# A two-helix minibinder for a corrinoid adenosyltransferase

A phenylalanine in one of the target's loops is the most distinctive residue of this site, which also spans charged helices and a second loop bearing a tryptophan. The target is a corrinoid adenosyltransferase from Candidatus Berkelbacteria, and the binder has 66 residues. All structures and binding effects here are model predictions, not experimental findings.

Target sequence: MPIYTKKGDRGETGLPGGRRFVKTEVVFECLGALDQVNATIGLAVSTINKKTERELISFLVQLQSDLLSIGSLIAADKPSDNSPILAALGRKVTRMEIQIDDWDSKLPELKNFILPGGSQSASIMHLARVSTRQAERTFHRLPIKTHLEPVAVFLNRLSDFFFQCARYLNLRSRIADSIWRISDNLS

Starting binder: MTEAERRYRRLRRRRQRITRRLMTQLPEIMEALGLSAEERLIVRRAAQEIMREFARMDEEERRALQ

Co-folded model of the target and the binder:
Amino acid sequence: MPIYTKKGDRGETGLPGGRRFVKTEVVFECLGALDQVNATIGLAVSTINKKTERELISFLVQLQSDLLSIGSLIAADKPSDNSPILAALGRKVTRMEIQIDDWDSKLPELKNFILPGGSQSASIMHLARVSTRQAERTFHRLPIKTHLEPVAVFLNRLSDFFFQCARYLNLRSRIADSIWRISDNLS
Amino acid sequence: MTEAERRYRRLRRRRQRITRRLMTQLPEIMEALGLSAEERLIVRRAAQEIMREFARMDEEERRALQ
């Protein structure tokens, strides 16, 4: 039985020389993006002071476990009773919001764009933020996943959490966030 | 906490969320739209003006709570 790439399969969605992406390919892209977020959190944890930031590190490790749970939800062929996992994600969103609000009360208000960076741990947290943005984009490319809306909310909040976490880590390291200065040379 | 204090906290949280989105997502949006370097700078200046106005509103509302 011949198993060849079919010449007539190309460009069904307008892709040059190719077929439409199959459901499993977009799923693997999303799982890969989630894995990158998870690995980046692990790297950040390795650079955070374990004596002074024990609660933050514990929470970050919990977020790593949550990302694995999300991967399992996405890999599932059929919707099943995911209510306990989705409810746990909802509670985690609430916990992130509380932490973001607490950091907001301690951090200076943003009046300018800031450059991502500063301390090593803050810089890695900005990488986690960017990776989370990519994971969110790939998640939205999946076929209709209305029962997984709590995952979209979680990923969206997670990028906000990492942004503020980076600012917090710079504050703890006594490193000011770098302000991006807008050039007037364009006139 | 009073109703006025709850309203203030809710509005501040919303404004800070918008500020964070401007900070982190606007560059990606401008790239997707294919804006020129000059156009991106104009948009960034407008976004910075919005951030500064939100900070002013937060400060004024905080002072009004005395």
């Amino acid at each position: 039985m011949p198993i060849y790439t079919k010449k007539g399969d190309r460009g069904e969605t307008g892709l040059p020389g190719g077929r439409r992406f199959v459901k499993t390919e977009v799923v693997f892209e999303c799982l890969g993006a989630l894995d990158q977020v998870n690995a980046t959190i692990g790297l950040a944890v390795s650079t955070i002071n374990k004596k002074t930031e024990r609660e933050l590190i514990s929470f970050l490790v919990q977020l790593q476990s949550d990302l694995l749970s999300i991967g399992s939800l996405i890999a599932a062929d059929k919707p099943s009773d995911n209510s306990p996992i989705l409810a746990a994600l909802g509670r985690k969103v609430t916990r992130m919001e509380i932490q973001i609000d607490d950091w907001d009360s301690k951090l200076p208000e943003l009046k300018n764009f800031i450059l991502p960076g500063g301390s090593q741990s803050a810089s890695i947290m900005h990488l986690a933020r960017v990776s989370t943005r990519q994971a969110e984009r790939t998640f939205h490319r999946l076929p209709i996943k209305t029962h997984l809306e709590p995952v979209a909310v979680f990923l969206n909040r997670l990028s906000d959490f990492f942004f503020q976490c980076a600012r917090y880590l710079n504050l703890r390291s006594r490193i000011a966030d770098s302000i991006w200065r807008i050039s007037d040379n364009l006139s | 906490m009073t109703e006025a204090e709850r309203r203030y906290r809710r509005l501040r949280r919303r404004r800070q969320r918008i500020t964070r989105r401007l900070m982190t997502q606007l560059p990606e949006i401008m790239e997707a739209l294919g804006l020129s370097a000059e156009e991106r700078l104009i948009v960034r200046r407008a976004a910075q003006e919005i951030m500064r106005e939100f900070a002013r509103m937060d400060e004024e509302e905080r002072r009004a709570l005395q």

Each design is made from, and compared with, the best so far, called the parent sequence. Substitutions are always in the binder.

## The binder's helices and the target's loops

Problem: True or false: E28D+R44F strengthens predicted binding.

Solution: True, predicted binding improves, and both substitutions enter the parent sequence. On helix 1, D28 keeps the salt bridges that E28 makes with the target's R133 and R137. On helix 2, F44 rests against the target's F113 and W180, as R44 does. A phenyl ring plausibly suits these aromatic neighbours better, but neither substitution is tested alone.

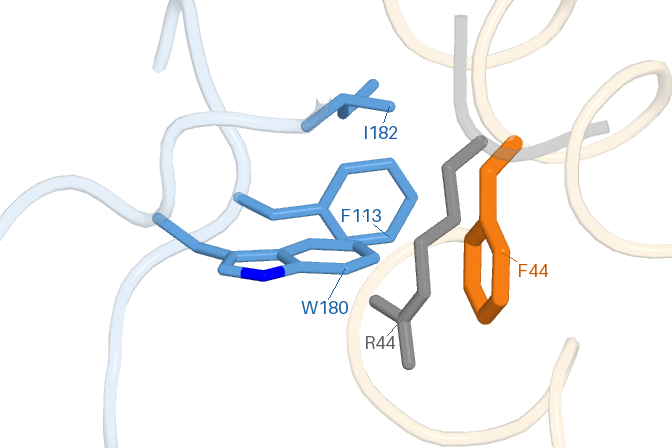
R44F beside F113, W180 and I182, with the old side chain gray, the new one orange and target residues blue. Here and below, any dashes link polar atoms that lie close in one sampled model; some don't hold up in repeat predictions, and the text doesn't count them.

Problem: Would R52Q be expected to mature affinity?

Solution: No, predicted affinity stays flat, and the parent sequence stands. R52, on helix 2, hydrogen bonds to the target's N112, whereas Q52 leans on the target's K111. Either the bond is worth little or the new contact makes up for it.

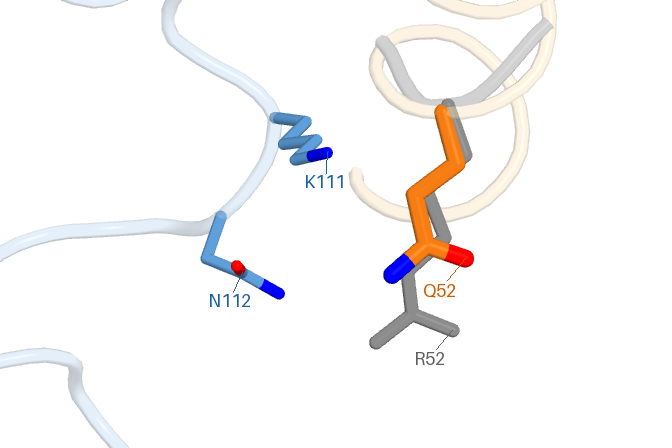
R52Q with target residues K111 and N112.

Problem: What happens to modelled binding if we go with A55L?

Solution: It is roughly unchanged, so A55 stays. This helix 2 alanine touches the target's K111, and leucine reaches E109 as well. Such charged neighbours probably offer a hydrophobic side chain little, and the binder's R12 loses a hydrogen bond to the target's D104 backbone.

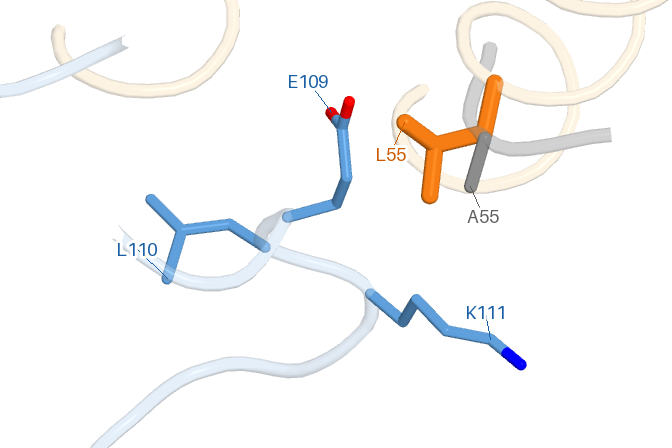
A55L with target residues E109, L110 and K111.

Problem: Is the binder predicted to bind worse than the parent sequence after L22E+D58F?

Solution: Yes, far worse in the model, and both are discarded. L22, on helix 1, grazes the target's F113, while D58, on helix 2, lies against the similarly charged target residue E109. The new design has no reliable placement, so its contacts cannot be read. A carboxylate beside F113 may be costly, but D58F could also be responsible.

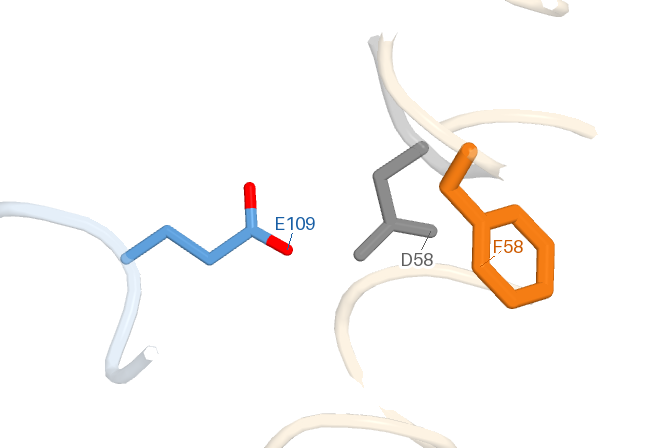
D58F with target residue E109.

Problem: Briefly: M51H and predicted binding?

Solution: It impairs predicted binding, so M51 remains. This helix 2 methionine lies along the target's K111, N112 and F113. With histidine, the model cannot place the binder with confidence. A rigid, polar ring probably fits this loop less well than a flexible, nonpolar chain.

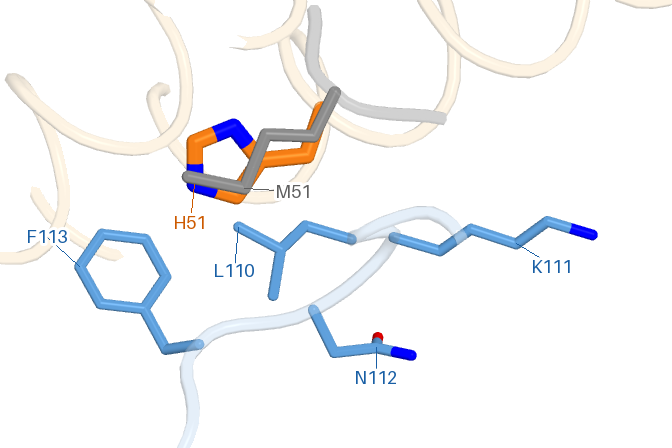
M51H beside the target loop from L110 to F113.

## Loop contacts and the arginine patch

Problem: True or false: R17N+M23Q strengthens predicted binding.

Solution: False; predicted binding is essentially unchanged, and neither helix 1 substitution is kept. Position 17 has no consistent target contact in either design. M23 sits against the target's L110, N112, F113 and F163. Q23 retains the hydrophobic contacts and hydrogen bonds to the backbone of N112 and I114. Those bonds may only repay the cost of taking an amide out of water.

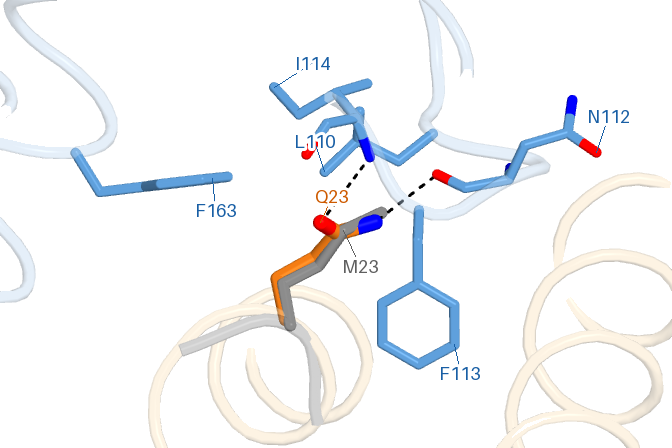
M23Q among target residues L110, N112, F113, I114 and F163.

Problem: Would D28W+R45I count as an affinity-maturing change in the model?

Solution: No, it erodes predicted affinity and is dropped. The salt bridges from D28 to the target's R133 and R137 vanish, and W28 finds no lasting partner. On helix 2, I45 touches the target's I182 just as R45 does. The lost charge pairing is the likelier cause, though the two effects are not separated.

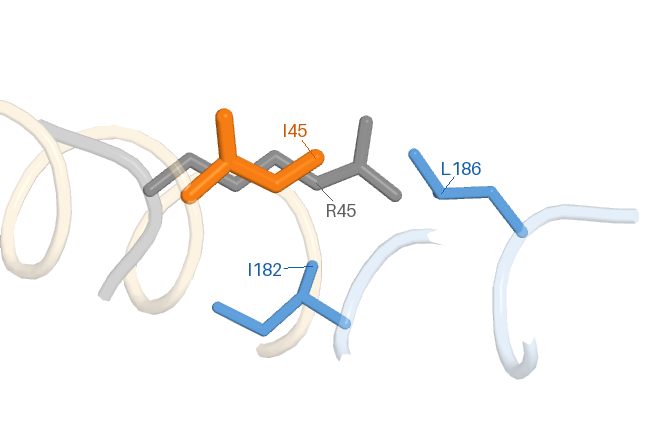
R45I with target residues I182 and L186.

Problem: What happens to predicted binding if we go with R52H?

Solution: Nothing really; it is about the same, and R52 stays. Histidine preserves the hydrogen bond to the target's N112. Since glutamine also performs similarly, this position appears to accept various polar side chains without needing a positive charge.

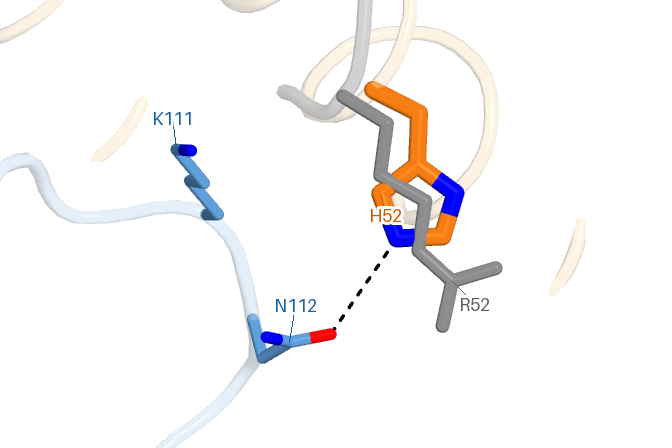
R52H with target residues K111 and N112.

Problem: Is the binder expected to bind worse than the parent sequence after T19A+M23S?

Solution: No, it is predicted to bind better, and both helix 1 substitutions are carried forward. A19 keeps the contact that T19 makes with the target's L110. S23 only brushes the target's L110, F113 and F163, where M23 packs, while the binder's M51 now reaches L110. Smaller side chains may let the loop settle closer, but neither substitution can be credited alone.

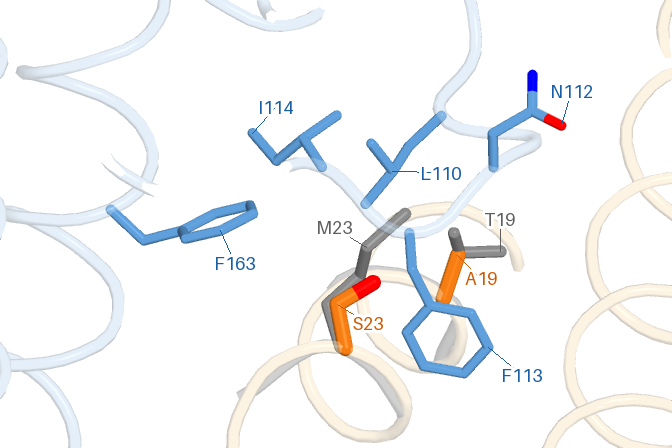
T19A+M23S with target residues L110, N112, F113, I114 and F163.

## Around the target's F113 and R133

Problem: Briefly: L22F and modelled binding?

Solution: It improves modelled binding and joins the parent sequence. Leucine scarcely reaches the target's F113, whereas phenylalanine packs against it, probably because the larger ring fills the gap. Elsewhere, the binder's S23 settles onto the target's F163, and its R12 gains a hydrogen bond to the target's L107 backbone.

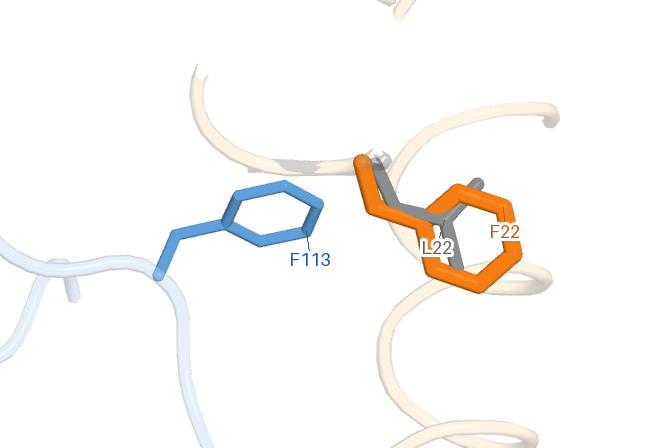
L22F with target residue F113.

Problem: True or false: Q25H strengthens predicted binding.

Solution: False; predicted binding holds level, so Q25 remains. This helix 1 glutamine rests on the target's R133. Histidine keeps that contact and adds hydrogen bonds to R133 and the target's N156. These may gain little because the same polar groups can bond to water instead.

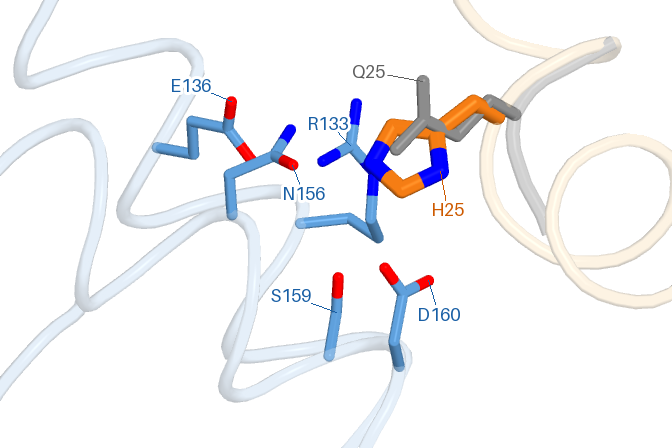
Q25H with target residues R133, E136, N156, S159 and D160.

Problem: Would F44Y be expected to mature affinity?

Solution: Yes, it matures predicted affinity, and Y44 enters the parent sequence. Tyrosine keeps the aromatic packing with the target's F113 and W180, and its hydroxyl has no identified partner. The binder's T24 gains a backbone hydrogen bond to the target's R133, but that also appears with Q25H, without benefit. The contacts leave this gain unexplained.

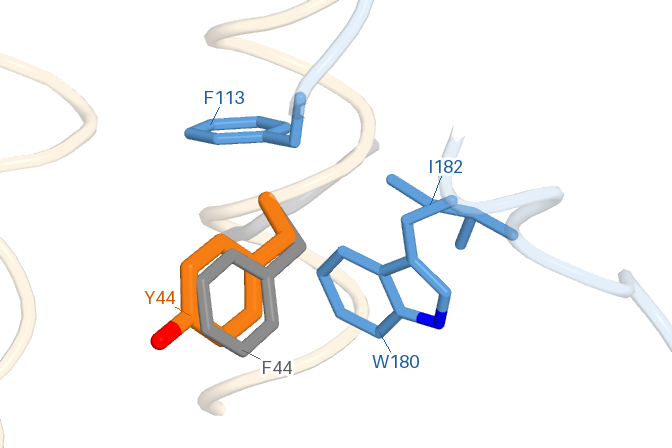
F44Y with target residues F113, W180 and I182.

## Along helix 1 and the target's acidic edge

Problem: What happens to predicted binding if we go with Q16F+Q48E?

Solution: It gets much weaker, and neither is retained. Q16, on helix 1, touches the target's D104 and E109 and hydrogen bonds to its L110 backbone. F16 still packs in this acidic stretch but cannot make that bond. On helix 2, E48 keeps Q48's contact with the target's I182 but trades F113 packing for a hydrogen bond to N112, while the binder's R52 loses its own bond to N112. Either substitution could drive the decline.

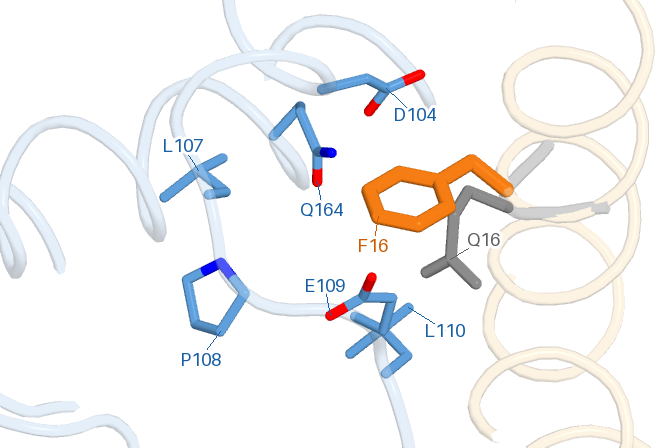
Q16F with target residues D104, P108, E109 and L110.

Problem: Is the binder predicted to bind worse than the parent sequence after R12D?

Solution: Yes, it binds worse in the model, so R12 stays. This helix 1 arginine forms salt bridges with the target's D104 and E109 and hydrogen bonds to the backbone of D104 and L107. Aspartate loses all of these and puts a negative charge near E109, probably replacing attraction with repulsion.

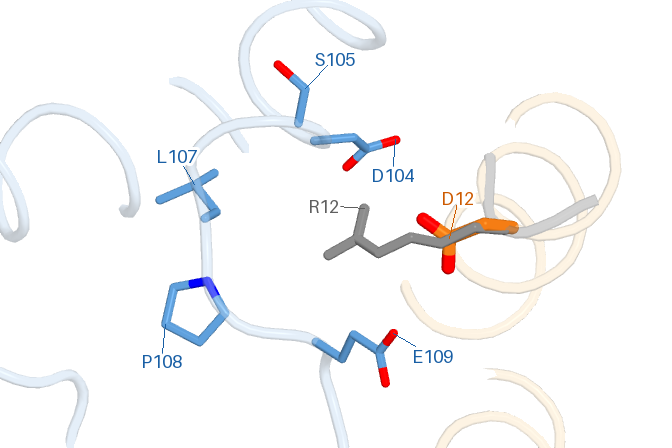
R12D with target residues D104, L107 and E109.

Problem: Briefly: F22L and predicted binding?

Solution: It impairs predicted binding, and F22 is retained. Leucine again makes only a glancing contact with the target's F113. The binder's S23 also slips off the target's F163, and its T24 loses a hydrogen bond to the target's D160. This reversal supports the value of the ring, now with Y44 present.

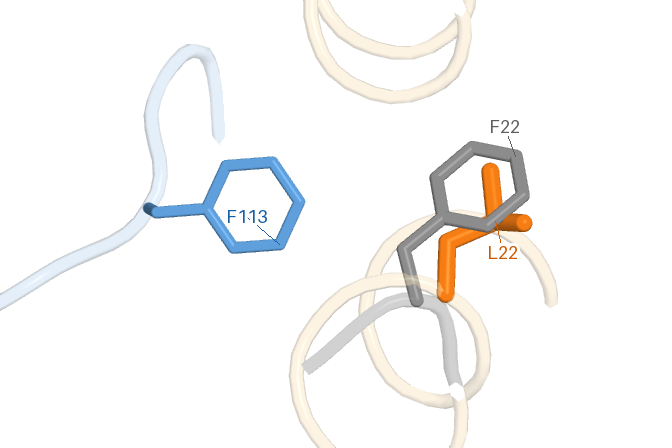
F22L with target residue F113.

Problem: True or false: R9I+R21F strengthens predicted binding.

Solution: False; predicted binding gets weaker, and the parent sequence stands. Both positions are on helix 1. Position 9 has no stable target contact before or after. F21 removes the like-charge approach of R21 to the target's R157 but gains no partner. The binder's Q16 loses contact with the target's D104, and its T24 loses the backbone bond to R133. The contacts give no clear cause, though exposed hydrophobic groups may be unfavorable.

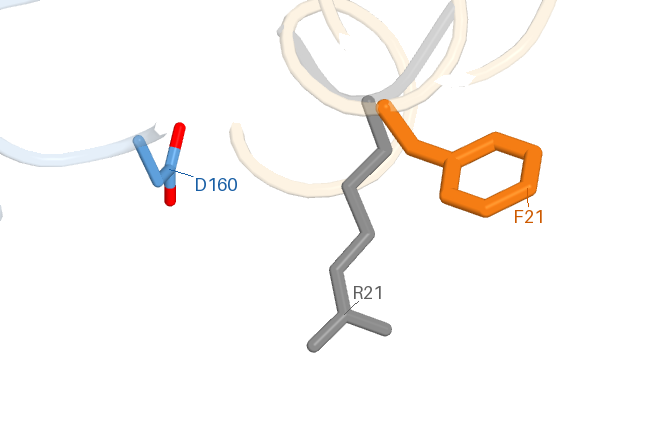
R21F with target residue D160.

## The whole interface

The best design carries T19A+L22F+M23S+E28D+R44Y. It is predicted to bind far better than the starting binder, with a confidently modelled interface.

Final binder: MTEAERRYRRLRRRRQRIARRFSTQLPDIMEALGLSAEERLIVYRAAQEIMREFARMDEEERRALQ

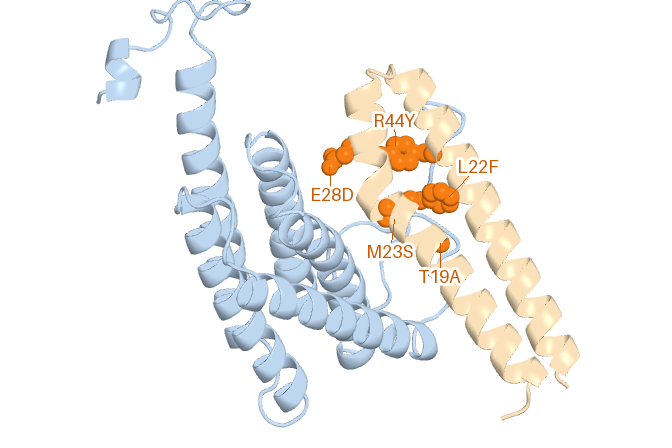
The final complex, with the target pale blue, the binder pale orange and side chains that differ from the start as orange spheres.

The predictions favor a binder that surrounds the target's F113 with aromatic and nonpolar side chains: phenylalanine at 22, methionine at 51, and tyrosine at 44, which also meets W180. Near the target's L110 and F163, they favor small residues at 19 and 23, tested as a pair.

Around this core, they favor complementary charges: arginine at 12 for the target's D104 and E109 and, less certainly, aspartate at 28 for its R133 and R137. The binder's R13 and R20 also pair with the target's D101 and D104, though neither is varied. The glutamines at 16 and 48 are best kept, since replacing them together is very costly in the model.

Positions 25, 52 and 55 tolerate the alternatives tried, with no predicted gain. The predictions argue against an acid at 12, histidine at 51 and leucine in place of F22. On the evidence of paired substitutions only, they also discourage an acid at 22 and hydrophobic side chains that find no target partner.